Student: The target is a bacterial SET domain-containing protein: MKKITTGELINKSASPCFRVARGLSGLGLVATRDITRGQTIVEYIGPLLSRTEADDKGGRYLFDVNSRWTMDGSGRTNVARYVNHSCRPNAEAVIKNRRIFITALKKIKPGEEICYDYGKEYFDEFIEPHGCHCASCQKKSPKRV

The starting minibinder is: DMGRAMEEVLAEARRRDLTPEEALRSLFALLRRDWAETGVPPTLQLFDSAKAYARRYERERAQ

Tutor: All structures and outcomes here are computed predictions, and none is confirmed by experiment.

Student: Binder R32, in helix 2, forms a salt bridge with target E125, hydrogen-bonds to its backbone and rests against target F126. How does R32M change predicted binding?

Tutor: It erodes predicted binding, and the design has no reliable pose. Methionine keeps a long side chain, but probably cannot replace arginine's polar grip on E125.

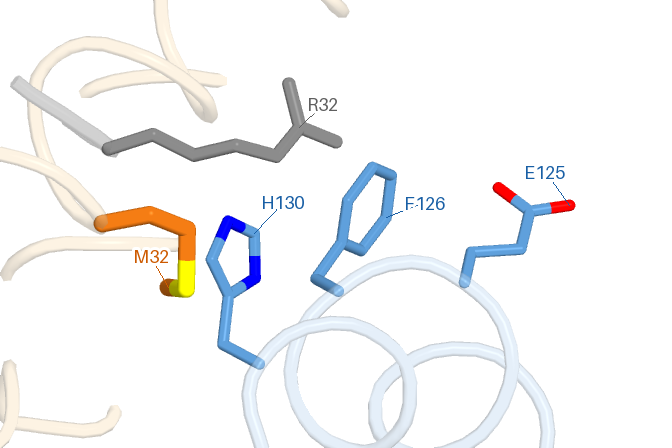
R32M near target E125, F126 and H130, with the old side chain gray, the new one orange and target residues blue. In every panel, a dashed line is a polar contact in that particular model; the text counts only contacts that most of the models share.

Student: Binder G3, in helix 1, has no steady target contact. Does G3A bring stronger predicted binding than the starting sequence?

Tutor: Yes, much stronger binding is predicted, and this design becomes the template for further mutations. A3 touches target G59. Binder Q45 trades target Y44 for R81, and binder D48 reaches target F63. The methyl group may both fill a gap and steady the helix.

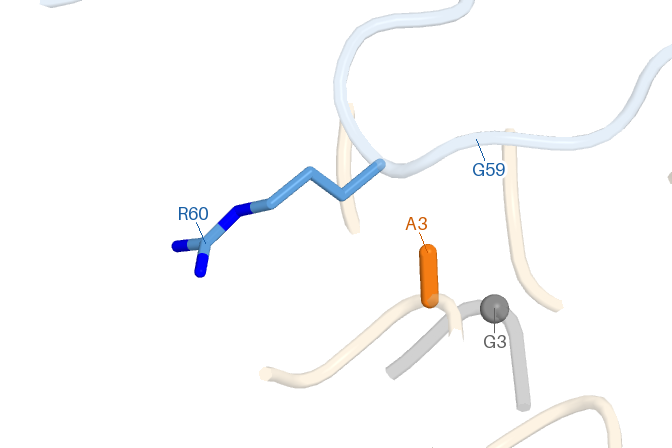
G3A beside target G59 and R60.

Student: Binder F47, in helix 3, nestles among target E121, Y122, E125 and F126. Say what F47D does to the modelled interaction.

Tutor: It loosens the modelled interaction greatly, leaving no dependable pose. Aspartate likely forfeits the aromatic packing while bringing negative charge near the target's glutamates.

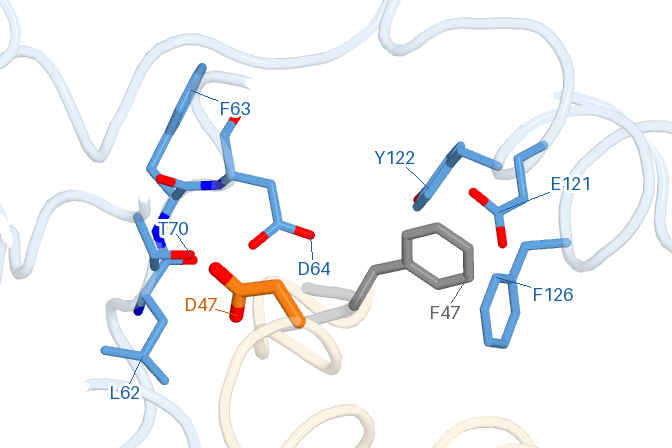
F47D laid onto the template's pose, with target residues including E121, Y122 and F126.

Student: Binder D48, in helix 3, touches target F63 and D64 and hydrogen-bonds to the D64 backbone. Does D48M sacrifice predicted binding strength?

Tutor: No, predicted strength improves, and the template takes on D48M. Methionine keeps the packing without the hydrogen bond, and binder Q45 regains target Y44. It probably helps by removing repulsion with target D64 and offering F63 a nonpolar partner.

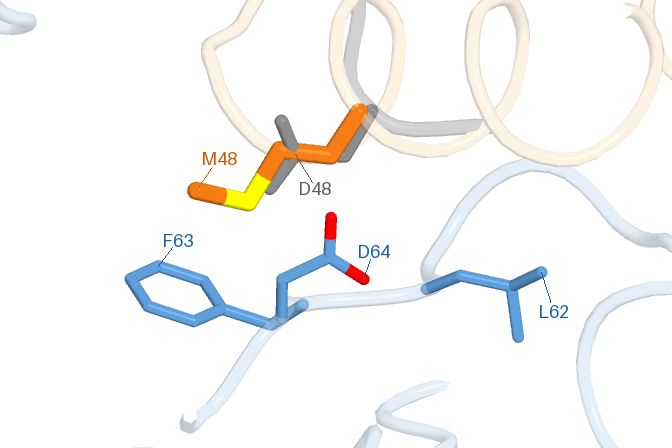
D48M beside target L62, F63 and D64.

Student: Binder Y53, in helix 3, lies against target G58 and hydrogen-bonds to the G59 backbone. Explain briefly how Y53F changes predicted binding.

Tutor: It erodes predicted binding sharply. The ring still meets G58, but the hydrogen bond is gone, and binder A3, M6 and P42 lose target G59, R60 and Y122, respectively. The hydroxyl seems to help seat the wider interface.

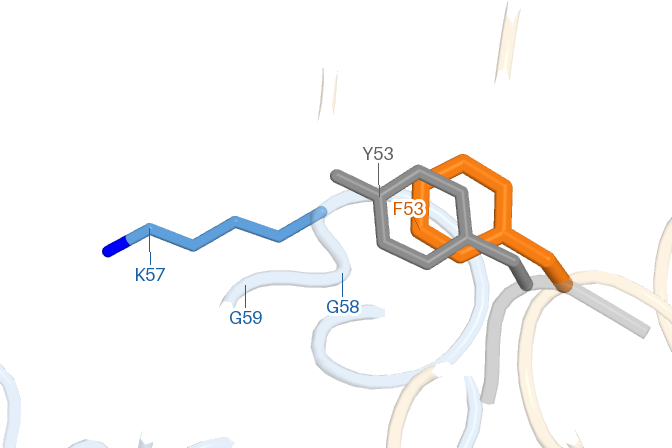
Y53F beside target K57, G58 and G59.

Student: Binder S49, in helix 3, hydrogen-bonds to the backbone of target R60, Y61 and L62. Is S49Y expected to bind more strongly than the template?

Tutor: No, predicted binding weakens greatly, and the binder's placement becomes uncertain. Tyrosine is probably too large to sit where serine meets the backbone.

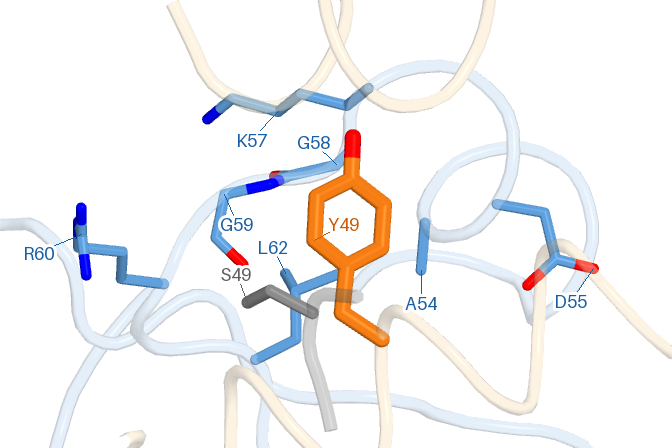
S49Y with target residues including G58, G59, R60 and L62.

Student: Back to binder F47 and its neighbors, target E121, Y122, E125 and F126. What does F47Y do to the modelled interaction?

Tutor: The modelled interaction becomes much looser. The ring keeps its neighbors except E125, while binder V40, P42 and Q45 lose packing against target G26, Y122 and R81, respectively. Even an added hydroxyl may be hard to accommodate here.

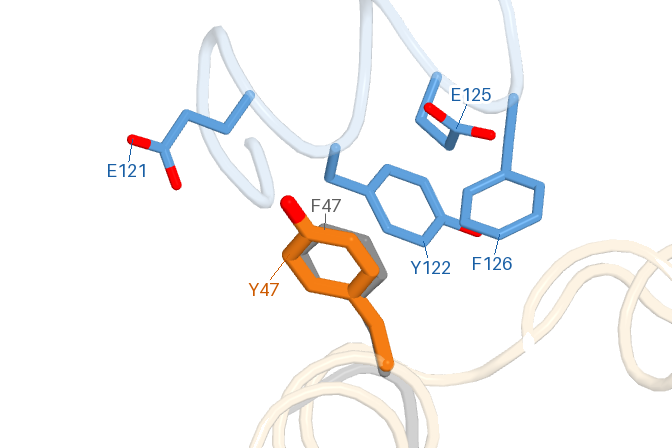
F47Y among target E121, Y122, E125 and F126.

Student: Binder R59, in helix 3, forms salt bridges with target D55 and D56. Does R59Y cost predicted binding strength?

Tutor: Yes, much predicted strength is lost, and no convincing pose emerges. This acidic patch likely needs a positive partner, which tyrosine cannot supply.

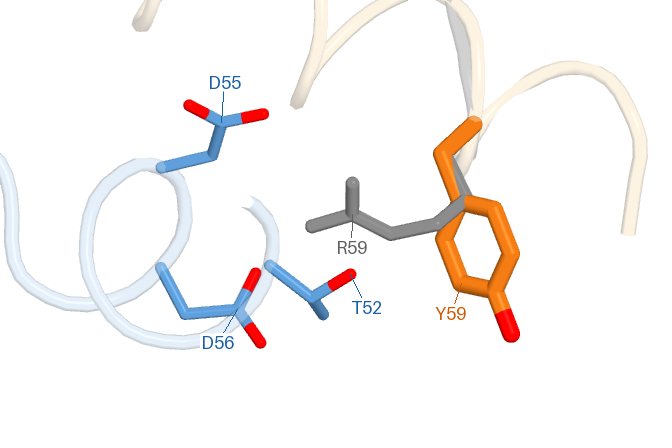
R59Y laid onto the template's pose, near target T52, D55 and D56.

Student: Binder L31, in helix 2, leans on target F126. How does L31E change predicted binding?

Tutor: It erodes predicted binding severely, with no settled pose. A charged carboxylate is probably a poor substitute for leucine against that hydrophobic ring.

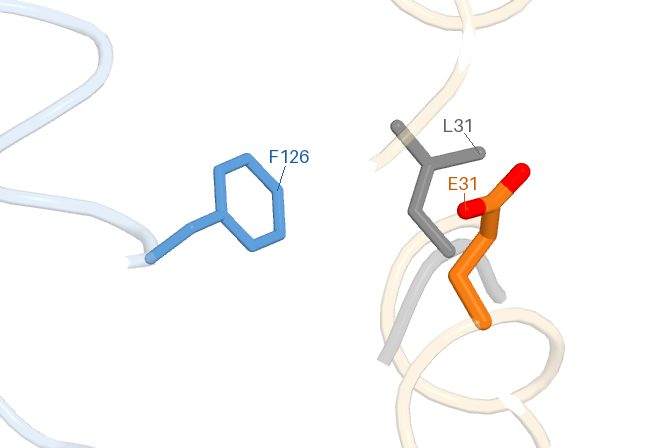
L31E laid onto the template's pose, beside target F126.

Student: Binder R55, in helix 3, forms salt bridges with target D55 and D64, and touches the similarly charged target R51. Does R55Y bring stronger predicted binding than the template?

Tutor: No, predicted binding is far weaker, and the pose is unreliable. The salt bridges apparently outweigh any repulsion from R51, though the ring's shape may also matter.

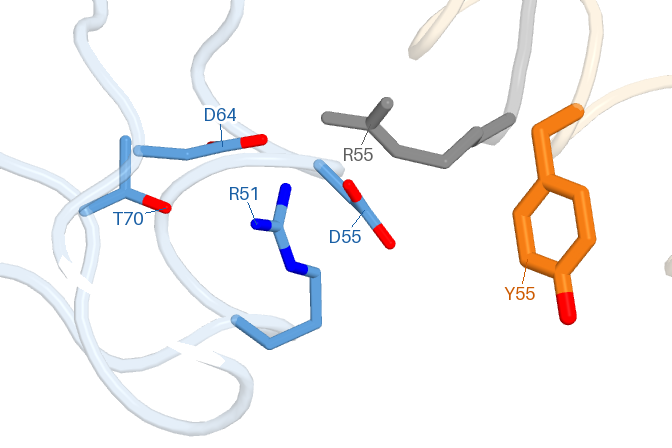
R55Y among target R51, D55, D64 and T70.

Student: Binder R56, in helix 3, lies along target D55 and D56 and hydrogen-bonds to their backbone. Say what R56K does to the modelled interaction.

Tutor: It loosens the modelled interaction greatly, and the design finds no clear placement. Lysine keeps the charge, so arginine's broad, hydrogen-bonding guanidinium group is probably what counts.

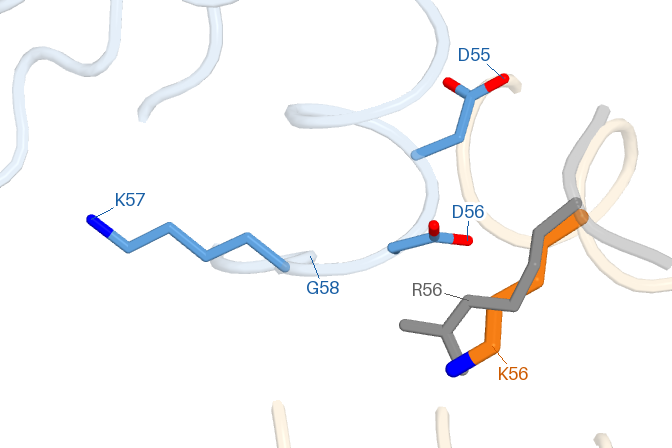
R56K beside target D55, D56, K57 and G58.

Student: Binder S49 tucks against target R60 and L62 while bonding to that stretch of backbone. Does S49M sacrifice predicted strength?

Tutor: Yes, predicted strength falls steeply, with no trustworthy pose. Flexible methionine fares poorly just as tyrosine does, suggesting a need for a small hydrogen-bonding side chain.

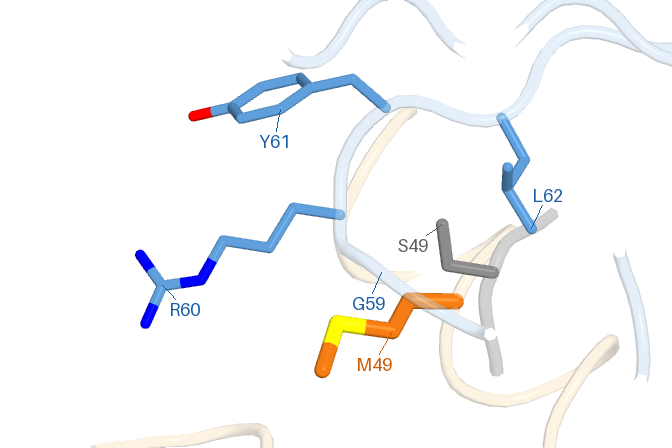
S49M beside target G59, R60, Y61 and L62.

Student: Binder Q45, in helix 3, touches target Y44, Y61 and R81 and hydrogen-bonds to the R81 backbone. Explain how Q45E changes predicted binding.

Tutor: It erodes predicted binding. Glutamate keeps only Y61. Binder S49 gains a hydrogen bond to the target G59 backbone, but binder V40 and P42 lose packing against target G26 and Y122. Losing the amide's hydrogen-bond donor is a plausible cause.

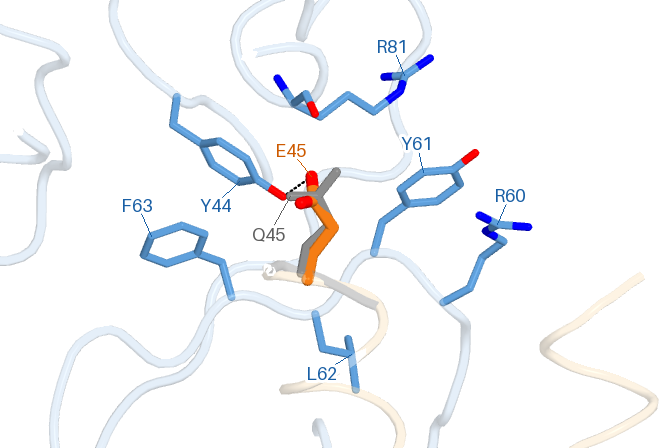
Q45E with target residues including Y44, Y61 and R81.

Student: Binder R55 pairs with target D55 and D64, next to target R51. Is R55D expected to bind more strongly than the template?

Tutor: No, predicted binding weakens drastically, and the pose is uncertain. Aspartate might suit R51, but it likely repels the target's aspartates. Like R55Y, this points to a need for positive charge.

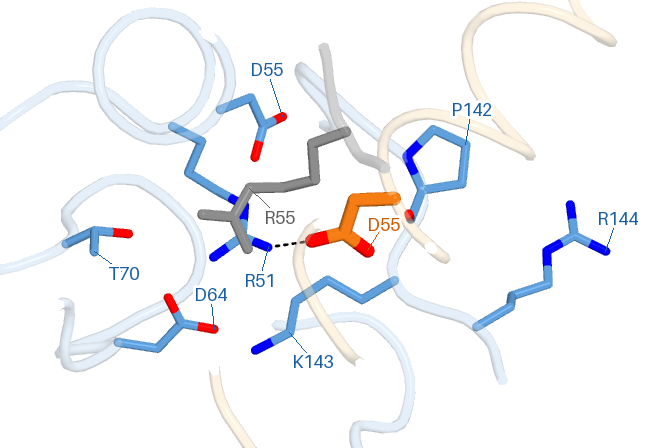
R55D with target residues including R51, D55, D64 and T70.

Student: Binder F28, in helix 2, rests on target E125 and F126. What does F28L do to the modelled interaction?

Tutor: It tightens the modelled interaction, so F28L joins the template. Leucine touches only E125. Binder R25 loses its salt bridge to that residue, and binder P42 stops packing against target Y122. These losses do not explain the gain.

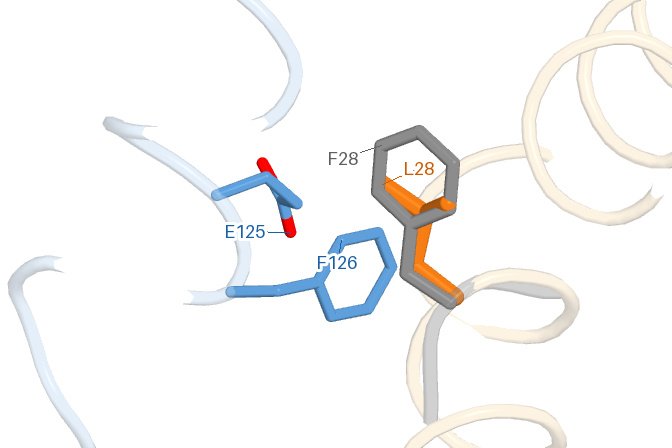
F28L beside target E125 and F126.

Student: Binder M48 sits against target F63 and D64. Does M48N give up predicted binding strength?

Tutor: Yes, predicted strength drops sharply. Asparagine keeps D64 and hydrogen-bonds to the target L62 backbone, but leaves F63. Binder R32, Q45 and F47 gain contacts, while binder M2 loses target R60 and binder S49 loses its bonds to target R60 and Y61. The new contacts apparently cannot repay the lost packing and backbone bonds.

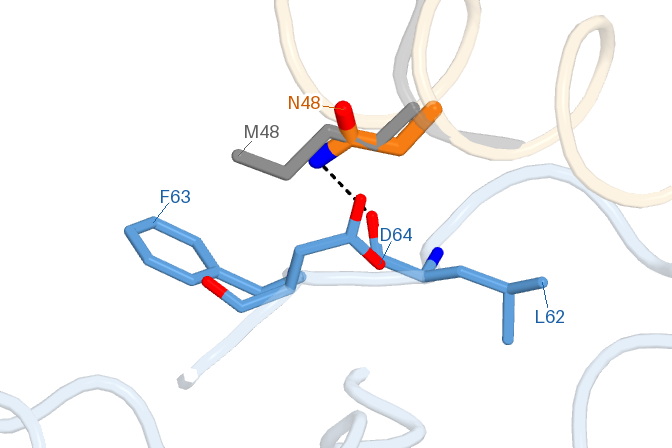
M48N beside target L62, F63 and D64.

Student: In the template carrying L28, binder R56 still holds the backbone of target D55 and D56. How does R56K change predicted binding here?

Tutor: It again erodes predicted binding severely. Lysine only grazes those aspartates. Despite new contacts from binder F47 and S49, binder A3 loses target G59, and binder Q45 and S49 lose hydrogen bonds to target R81 and L62. This supports the idea that charge alone is insufficient.

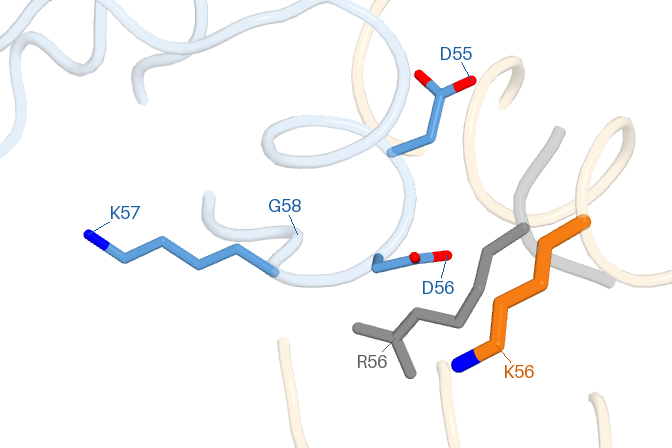
R56K near target D55, D56, K57 and G58.

Student: Binder M48 contacts target F63 and D64. Does M48R bring stronger predicted binding than the template?

Tutor: No, predicted binding is far weaker, with no reliable pose. Although target D64 is acidic, methionine fares better here than aspartate, asparagine or arginine, probably because F63 favors a nonpolar neighbor.

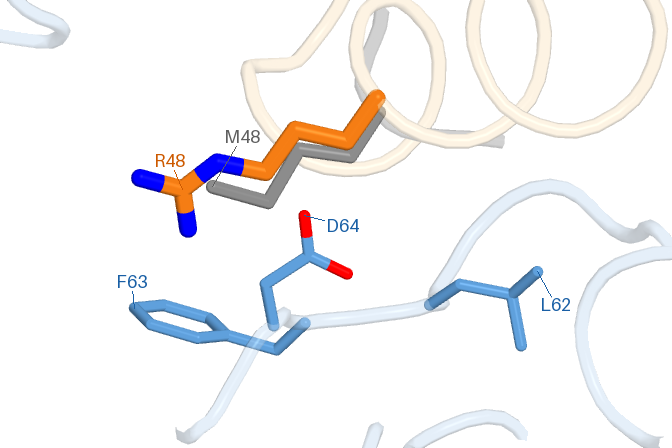
M48R beside target L62, F63 and D64.

Student: Which design is best overall?

Tutor: The one carrying G3A, D48M and F28L, which has a confidently modelled interface and is predicted to bind far better than the start: DMARAMEEVLAEARRRDLTPEEALRSLLALLRRDWAETGVPPTLQLFMSAKAYARRYERERAQ

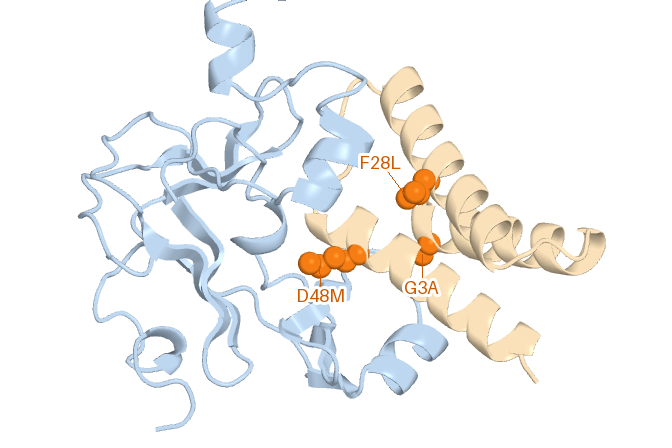
The final complex, with the target pale blue, the binder pale orange and the side chains from G3A, F28L and D48M as orange spheres.

Student: What does this target want from a binder?

Tutor: The predictions favor nonpolar side chains against the target's aromatic residues: binder L31 and F47 at target F126, and binder M48 at target F63. They also prefer alanine to glycine at binder position 3 and, for unclear reasons, leucine to phenylalanine at 28.

The target's acidic patches favor arginine, with binder R32 at target E125 and binder R55, R56 and R59 around target D55, D56 and D64. Its accessible backbone favors well-placed hydrogen bonds from the binder's Q45 amide, small S49 and Y53 hydroxyl.

In the binder, the predictions argue against acids at 31, 45, 47 and 55, polar or charged residues at 48, bulk at 49 and replacing those arginines. Even the conservative-looking F47Y, Y53F and R56K carry large predicted costs.